# Tuning an antibody Fv against a Bacillaceae HMA domain protein

The target is an HMA domain-containing protein from Bacillaceae, and this sequence may be just one domain of it: METGVFFVKNMSNQQDADKVLNTLLDVWGIGRAEVHLENHQAVFTYDKRMASYQDFQYALIDRGYHAEPVEK

The site combines helical surface rich in aspartate with neighbouring loops that present a tryptophan, a methionine and an arginine.

The starting Fv is: VH: QVQLVQSGAEVKKPGSSVKVSCKASGGTLLLPIFHWVRQAPGQGLEYLGYIFLGSGRKNYNEKFKGRVTITADKSTSTAYMELSSLRSEDTAVYYCARGTVLHSQPGFDYWGQGTMVTVSS VL: DVVMTQSPLSLPVTLGQPASISCRSSQSLLFLYSPNRFYWFQQRPGQSPRRLIYKVSNLSSGVPDRFSGSGSGTDFTLKISRVEAEDVGVYYCMQAFSYQITFGQGTKLEIK

Co-folded model of the target and the binder:
């Protein structure tokens, strides 16, 4: 399992947080997901054999959310 | 409204290859995933594989032993499925499908019209 | 490979009566990456398949509420509370819990 973290600048309320969470949970290869509204972050695990981190990013963009990878 | 339009019917000889296209229109340019499914005459549905349009990540049904190749052109929102070393049992309607941006992805809620591929000598 | 087995394969039903279709997986679907990636499709004669149900029990848009889905683990069920003439067709279950996506054999629903 790999870990991904997005900064979601336009996630502004709990309804946005729920939509972001549900979107991540809909991508094949998803493990666990958490959404932290207070710092605009979504943290998730995934199986890189099934999907790439970009597939989760594109899913969020398709739902209208600006997801940026968080570099380490 | 999302539409998936597939390429036209094909008649092929055994041992040749076929490449079927599936163009998505009427939705956002950011398409998540295309699935390929086939159905031999009078038979059930058989899954072939998928591709994520954005990343190019793909997986195939192992039954096809490397005979299937799935690709995508992100700029035209088009997916392609190529099946090589054709046999008569590959005669089928080939479908593409995808999910919608408004709901669960990859969801199989939009299907192409199907492409009949006939393999005969 | 995960094998999906439907029962019955042929289902003649009197109009207005209930119908039930069973789908069983060859291994439990509880331990895969995302829960409940289980689908039901309807294919009317001469048409492309149509998604009826996703995530085991969620109705797709435009699907009447006389359809319902349930199940977990290895056993899944599609129910139609009162069969109508437009329900004629073949019904397929499908699992997508991993990259090995598989369909059941199909159940042909007919009006007697």

Every structure and outcome here comes from computational prediction, with nothing measured at the bench. Numbering is sequential along each chain. Binder residues are marked VH or VL, and the partners they contact belong to the target.

At the outset, target Trp28 sits between the two chains, surrounded by VH Ile33, His35, Tyr50 and Pro106 and by VL Arg37, Ala96 and Ile101. CDR-H2 lies along the target from Arg49 to Asp55.

## Candidate 1

Arginine goes in place of both VH Gln105, which grazes Asp26 from CDR-H3, and VL Tyr33, which rests on Met1 from CDR-L1. The prediction places this candidate below the baseline, here the starting design. No reliable pose emerges, so contacts cannot explain the loss.

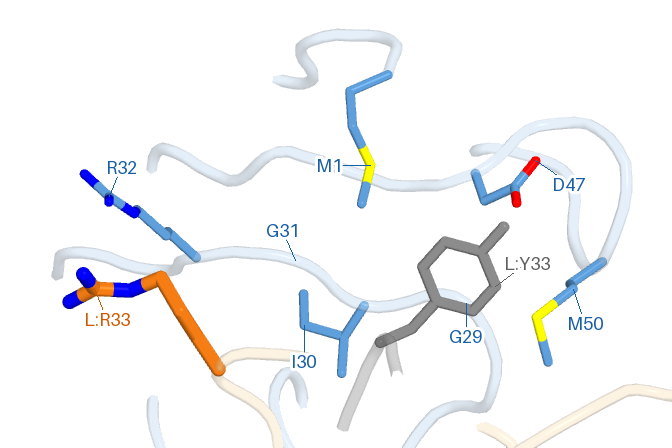
Arginine (orange) in place of VL Tyr33 (gray), overlaid on the earlier pose near target Met1, Gly31 and Arg32 (blue). The close-ups each come from a single predicted structure, whose polar contacts are dashed; the discussion ignores those that don't recur across predictions.

## Candidate 2

Arginine in place of VH Gln105 now comes with methionine in place of VH Tyr50, a CDR-H2 residue that lies against Trp28 and hydrogen-bonds to the Met50 backbone. The predicted effect on binding is essentially nothing, and the baseline stays.

Neither new side chain holds a contact. VH His35 and Phe52 lose packing, while VH Arg57 picks up a bond to the Met50 backbone, perhaps compensating. Since VH Arg105 is tolerated here, suspicion for candidate 1 leans toward VL Arg33.

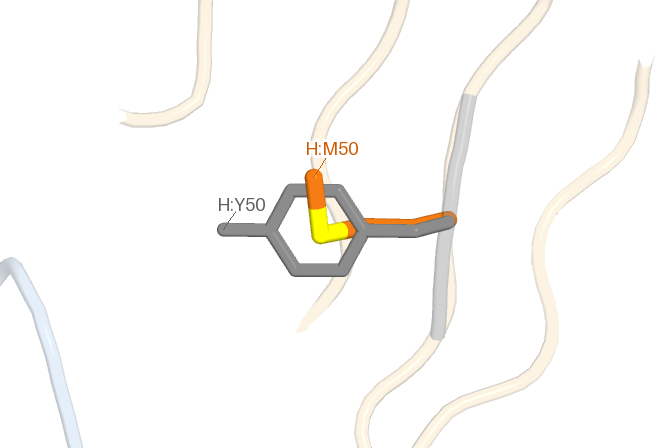
Methionine in place of VH Tyr50, with the old binder overlaid on the new pose and no target residue close enough to draw.

## Candidate 3

In CDR-H2, asparagine goes in place of VH Gly54, which brushes Tyr58, and glutamate in place of VH Arg57, which lies along Arg49, Met50 and Ala51 and bonds to the Arg49 backbone. The modelled association seems to deteriorate. There is no dependable pose to inspect, though a carboxylate near target Asp55 could well be repelled.

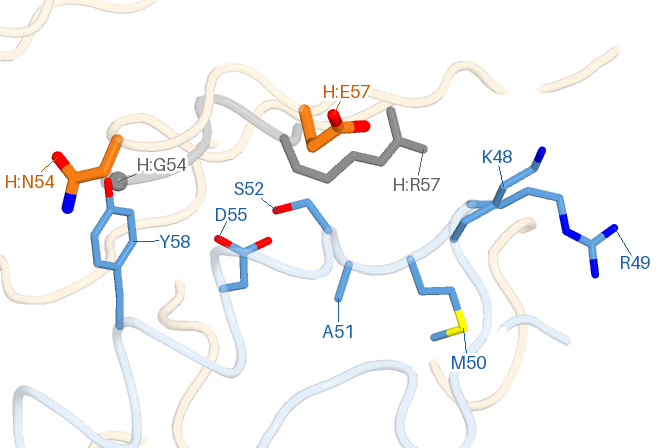
Glutamate in place of VH Arg57 and asparagine in place of VH Gly54, near target Arg49, Asp55 and Tyr58.

## Candidate 4

This one has lysine in place of VH Gln105, beside Asp26, and leucine in place of VL Tyr99, which covers Met50 from CDR-L3. Versus the baseline, it is predicted to be the weaker binder. Its pose is uncertain, so blaming the lost aromatic ring is only a guess.

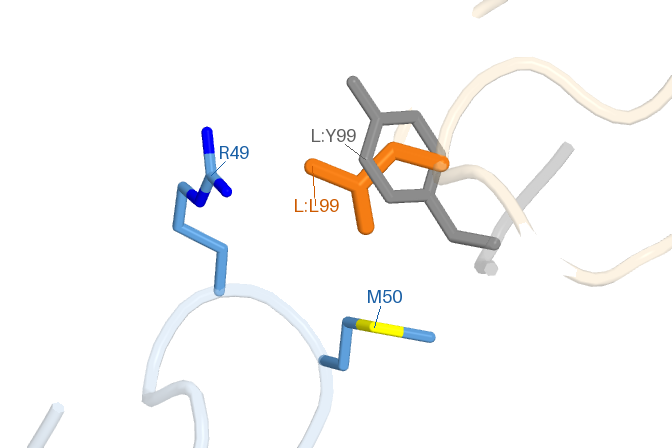
Leucine in place of VL Tyr99, beside target Arg49 and Met50.

## Candidate 5

Threonine goes in place of VH Arg57, which stretches along Arg49 to Ala51, and leucine in place of VH His103, a CDR-H3 residue with no stable partner. Bearing these mutations, the Fv is expected to bind more strongly, and it becomes the baseline.

VH Thr57 keeps the Ala51 contact and hydrogen-bonds to Ser52 and Asp55. VH Leu103 settles against Asp26, Val27 and Trp28, its backbone bonding to both the main chain and side chain of Asp26. VH Leu31 also reaches Ala59. A short hydroxyl plausibly suits the polar patch and an aliphatic group the Trp28 loop, but the credit cannot be divided.

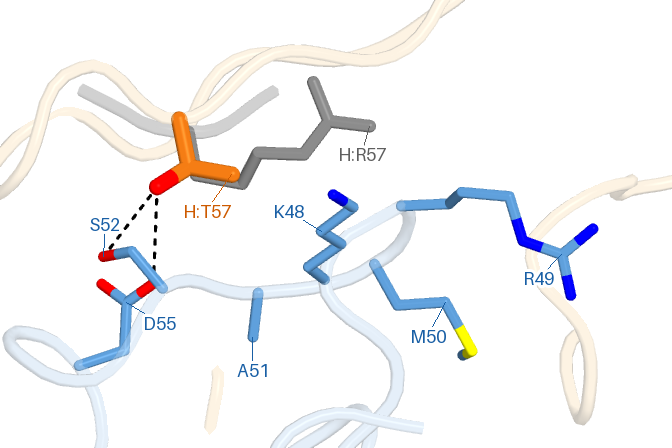
Threonine in place of VH Arg57, near target Ala51, Ser52 and Asp55.

## Candidate 6

Tyrosine goes in place of VH Val101, which pairs backbone to backbone with Trp28, and isoleucine in place of VL Tyr99, which now hydrogen-bonds to Arg49 and lies against it and Met50. Modelling puts the pair below the baseline.

VH Tyr101 keeps the backbone bond and reaches Val27 and Ala59, but VH Leu31 loses Ala59 and VL Arg37 loses Trp28. VL Ile99 retains the packing without the hydrogen bond. Either that missing bond or crowding around target Ala59 could be responsible.

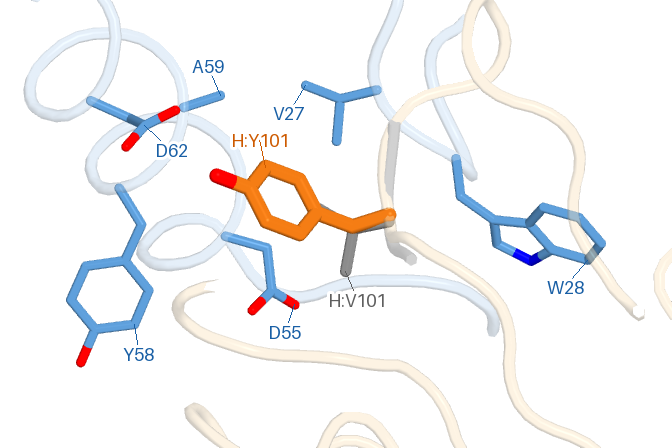
Tyrosine in place of VH Val101, near target Val27, Trp28 and Ala59.

## Candidate 7

Histidine goes in place of VH Leu103, which spans Asp26 to Trp28, and alanine in place of VL Tyr99, the partner of Arg49 and Met50. The computed effect is to reduce binding.

VH His103 touches only Asp26, without the backbone bonds, and VL Ala99 only Met50. VH Thr57 also loses its bonds to Ser52 and Asp55, so the interface appears to loosen in several places.

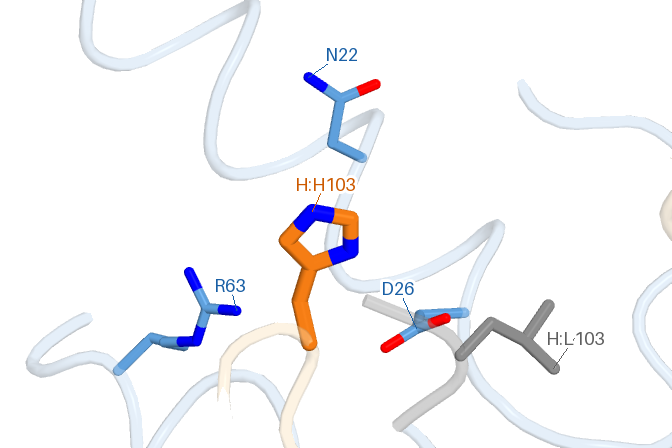
Histidine in place of VH Leu103, with the old binder overlaid on the new pose near target Asn22, Asp26 and Arg63.

## Candidate 8

Here valine stands in place of VH Leu31, which meets Tyr58 and Ala59 from CDR-H1, and tryptophan in place of VH Leu103, against Asp26 to Trp28. In the model, association seems to weaken.

VH Val31 has no lasting contact, probably being too short to reach the helix. VH Trp103 keeps its packing and main-chain pairing with Asp26 but gives up Val27 and Trp28, suggesting that the indole fits poorly.

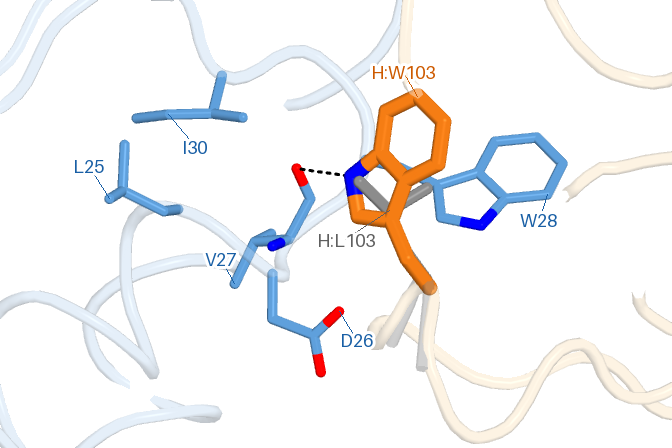
Tryptophan in place of VH Leu103, near target Asp26, Val27 and Trp28.

## Candidate 9

Phenylalanine goes in place of VH Leu29, which has no regular partner, and isoleucine in place of VH Leu103, on the Asp26 to Trp28 stretch. By prediction this is probably an equally good binder, and the baseline is kept.

VH Phe29 stays out of the interface, while VH Ile103 reproduces all of leucine's contacts. The position apparently accepts either branching pattern in an aliphatic side chain of this size.

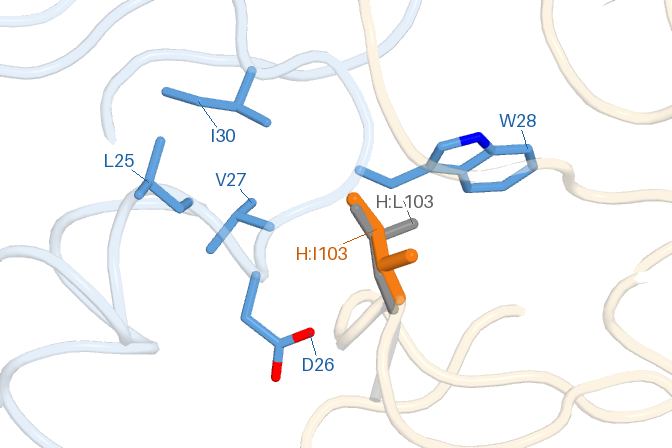
Isoleucine in place of VH Leu103, near target Asp26, Val27 and Trp28.

## Candidate 10

Isoleucine in place of VH Leu103 is now paired with alanine in place of VL Tyr99, whose ring covers Arg49 and Met50. So mutated, the Fv is predicted to bind less strongly.

VH Ile103 again preserves the contacts, whereas VL Ala99 scarcely reaches either partner. Read alongside candidate 9, this points to removal of the tyrosine as the cost.

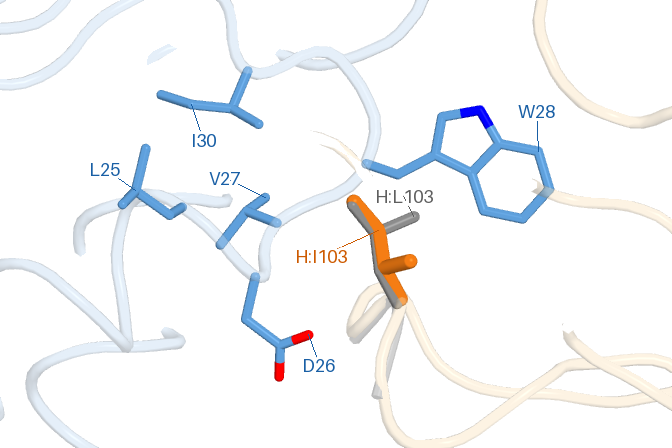
Isoleucine in place of VH Leu103, with target Leu25 through Trp28 and Ile30.

## Candidate 11

Asparagine goes in place of VL Tyr33, which leans on Met1, and valine in place of VL Ala96, which in this baseline only skims Trp28. The calculation ranks the candidate above the baseline, and both mutations are carried forward.

VL Asn33 hydrogen-bonds to the Gly31 backbone, and VL Val96 packs against Trp28, although VL Arg37 loses its contact there. Valine may fill spare room beside the indole while the amide supplies a polar contact; either could account for the gain.

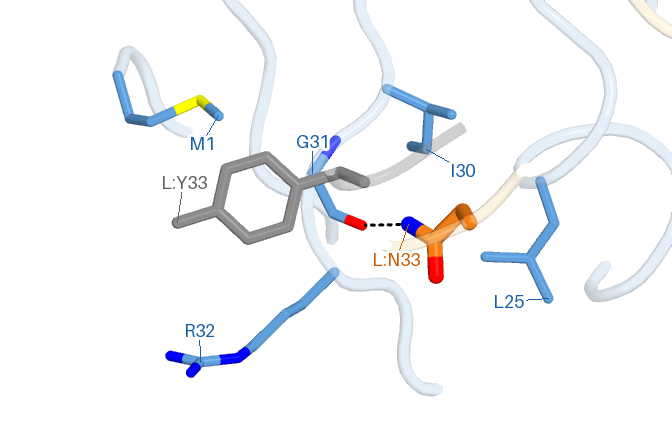
Asparagine in place of VL Tyr33, near target Met1, Ile30 and Gly31.

## Candidate 12

Tyrosine goes in place of VH Ser104, which bonds to Asp26 through both backbone and hydroxyl, and phenylalanine in place of VL Ile101, which flanks Trp28. The predicted effect is a large reduction in binding.

VH Tyr104 touches Asp26, Val27, Ala59 and Arg63 and bonds to the last, but its bonds to Asp26 are gone. VL Phe101 still meets Trp28. Elsewhere, VH Val101 loses its backbone pairing with Trp28, VH Leu30 loses Asp62 and VH Leu31 loses Ala59. The added bulk may push the loops out of register.

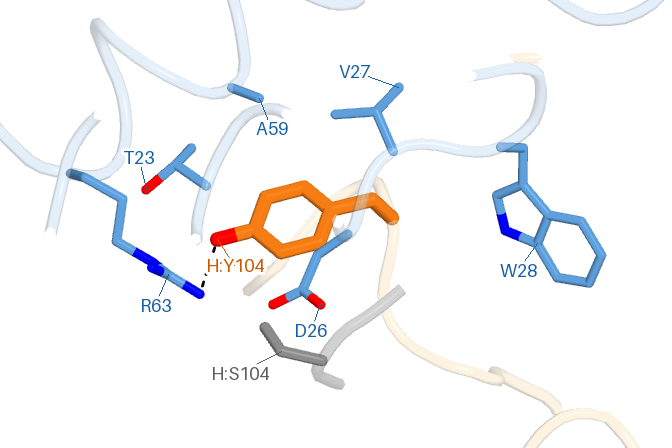
Tyrosine in place of VH Ser104, with the old binder overlaid on the new pose near target Asp26, Val27, Ala59 and Arg63.

## Candidate 13

This candidate carries tryptophan in place of VH Leu31, on Tyr58 and Ala59, and isoleucine in place of VH Thr100, at the fringe of Trp28. The computed association seems to deteriorate sharply.

VH Trp31 keeps Tyr58 but trades Ala59 for packing and a backbone bond with Asp62, which VH Leu30 no longer touches. VH Ile100 merely grazes Asp26, and VH Leu103 loses one bond to that aspartate. Both CDR-H1 and CDR-H3 appear to be seated less well.

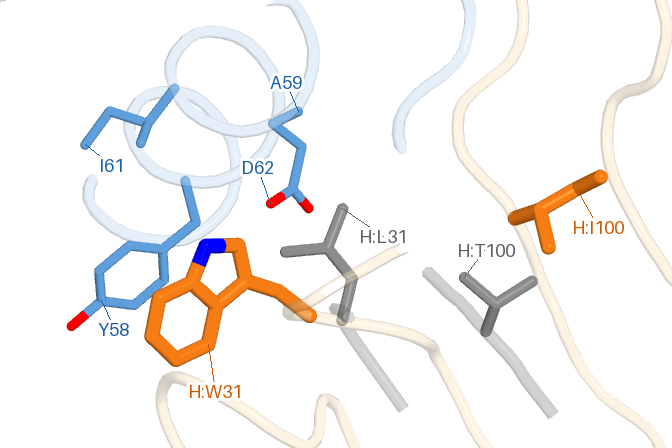
Tryptophan in place of VH Leu31 and isoleucine in place of VH Thr100, with target Tyr58, Ala59 and Asp62.

## Candidate 14

Proline goes in place of VH Gly54, at the edge of Tyr58, and histidine in place of VH Asn59, which bonds to the Arg49 backbone. Against the baseline, the model makes this probably the weaker binder.

VH Pro54 gains packing with Tyr58, but VH His59 hardly meets Arg49. The lost hydrogen bond, or proline's constraint on the loop, may outweigh the new contact.

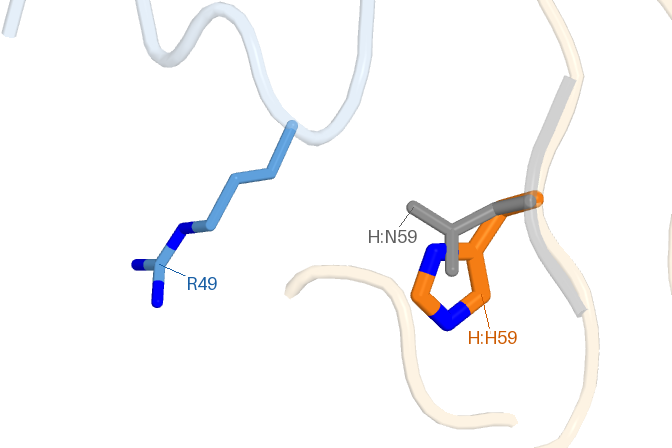
Histidine in place of VH Asn59, beside target Arg49.

## Candidate 15

Two starting residues return: histidine in place of VH Leu103, which covers Asp26 to Trp28, and tyrosine in place of VL Asn33, which bonds to Gly31. With both, the Fv is expected to bind far less strongly.

VH His103 keeps the backbone bonds but loses Val27, and VL Tyr33 finds no stable partner. VH Leu30 and Leu31 lose Asp62 and Ala59 respectively. New contacts from VH Tyr50 to Met50 and VL Ser98 to Asp47 apparently fail to compensate, though these shifts only partly explain so large a drop.

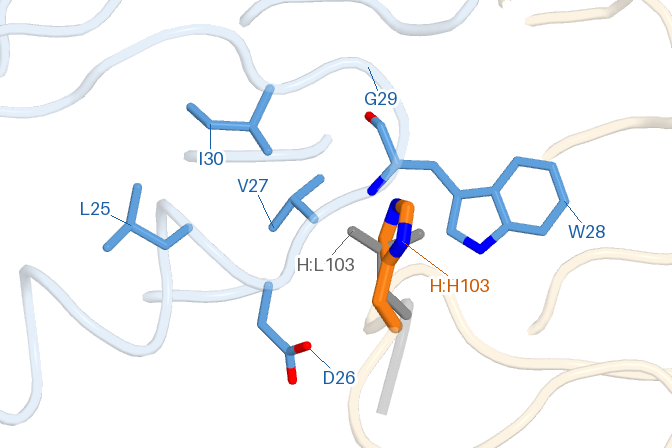
Histidine in place of VH Leu103, near target Asp26, Val27 and Trp28.

## Candidate 16

The single mutation is arginine in place of VH Phe52, whose ring touches Trp28, Ala51 and Asp55. Prediction places it below the baseline.

VH Arg52 forms a salt bridge with Asp55 but leaves Trp28 and Ala51. VL Val96 swaps its Trp28 packing for a backbone bond, and VL Phe31 meets Ile30. Charge pairing seems a poor exchange for the aromatic packing, perhaps because arginine is costly to desolvate.

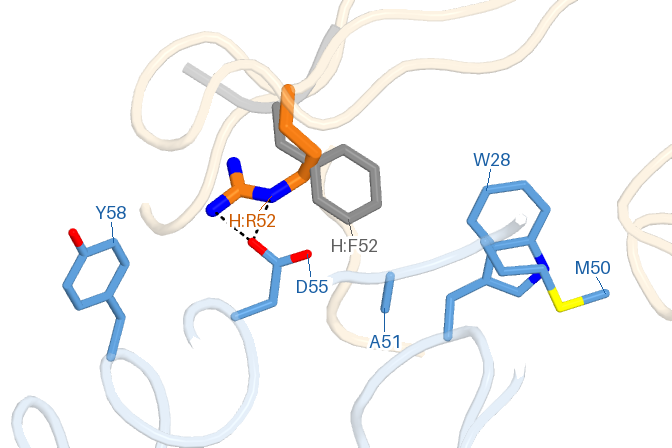
Arginine in place of VH Phe52, near target Trp28, Ala51 and Asp55.

## Candidate 17

Arginine returns in place of VH Thr57, which touches Ala51 and bonds to Ser52 and Asp55, and histidine in place of VH Leu103, against Asp26 to Trp28. What this does to predicted binding is reduce it.

VH Arg57 recovers Arg49 but lacks threonine's hydrogen bonds, and VH His103 only brushes Asp26. This mirrors candidate 5, again without separating the two positions.

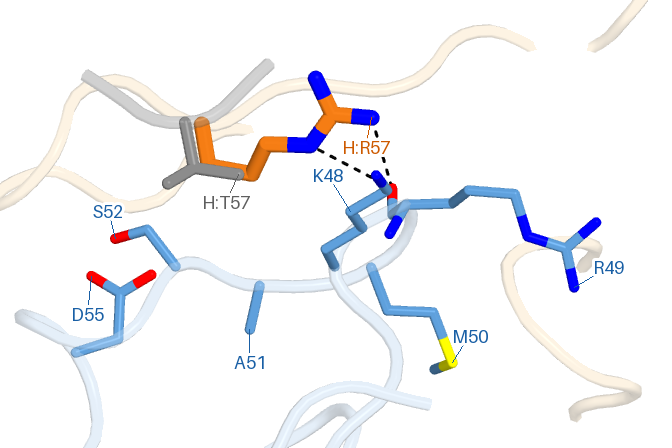
Arginine in place of VH Thr57, near target Arg49, Ala51, Ser52 and Asp55.

## Candidate 18

Isoleucine goes in place of VH Val101, whose one contact is its backbone pairing with Trp28. The modelled association seems to improve, and this becomes the baseline.

VH Ile101 keeps that bond and adds packing against Asp55. With nothing else mutated, the gain belongs to this residue, probably because one extra carbon closes a small gap.

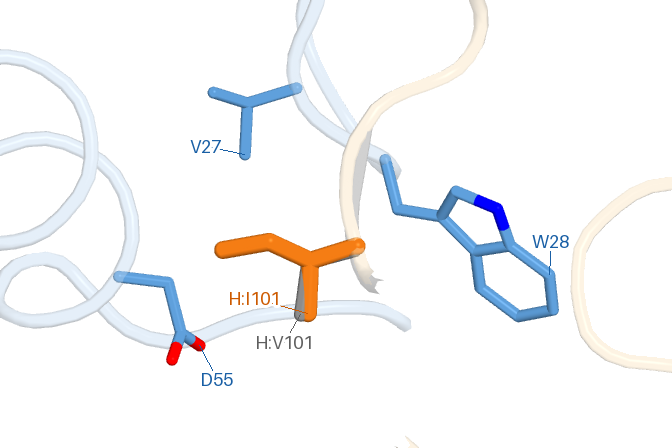
Isoleucine in place of VH Val101, near target Val27, Trp28 and Asp55.

## The resulting design

Candidate 18 is the best overall, with VH Thr57, Ile101 and Leu103 and VL Asn33 and Val96 as its new residues. It is predicted to bind far better than the start, with moderate confidence in the modelled interface.

Its sequence is: VH: QVQLVQSGAEVKKPGSSVKVSCKASGGTLLLPIFHWVRQAPGQGLEYLGYIFLGSGTKNYNEKFKGRVTITADKSTSTAYMELSSLRSEDTAVYYCARGTILLSQPGFDYWGQGTMVTVSS VL: DVVMTQSPLSLPVTLGQPASISCRSSQSLLFLNSPNRFYWFQQRPGQSPRRLIYKVSNLSSGVPDRFSGSGSGTDFTLKISRVEAEDVGVYYCMQVFSYQITFGQGTKLEIK

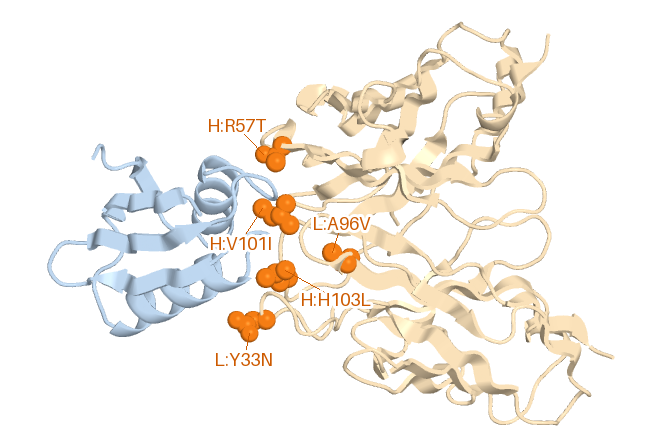
The final complex, with the target pale blue, the binder pale orange and side chains that differ from the start as orange spheres.

## What this target wants

The predictions favor a close-fitting, largely hydrophobic pocket for target Trp28, built from VH Ile33, His35, Tyr50, Phe52 and Leu103 with VL Val96 and Ile101. The ring at VH 52 is preferred to arginine, whereas methionine at VH 50 is tolerated in the one pairing tried.

They also favor a CDR-H3 that bonds through its backbone to target Asp26 and Trp28, with isoleucine at VH 101, leucine or isoleucine at VH 103 and a small hydroxyl at VH 104. Short, neutral polar residues suit CDR-H2, where VH Ser55 and Thr57 engage the Ser52 and Asp55 patch and VH Asn59 holds the Arg49 backbone. At the rim, the preferences are leucine at VH 31 against Tyr58 and Ala59, and tyrosine at VL 99 over Arg49 and Met50. VL Asn33 is less certain, since it arrives with VL Val96 and its Gly31 bond is not seen in the final model.

The predictions argue against large aromatics at VH 31, 101, 103 and 104 or VL 101, histidine at VH 103, and smaller side chains at VL 99, though these lessons all come from paired mutations. Despite the site's aspartates, no candidate that adds positive charge improves predicted binding. The models favor modestly sized side chains that add packing while leaving the backbone hydrogen bonds to target Asp26 and Trp28 intact.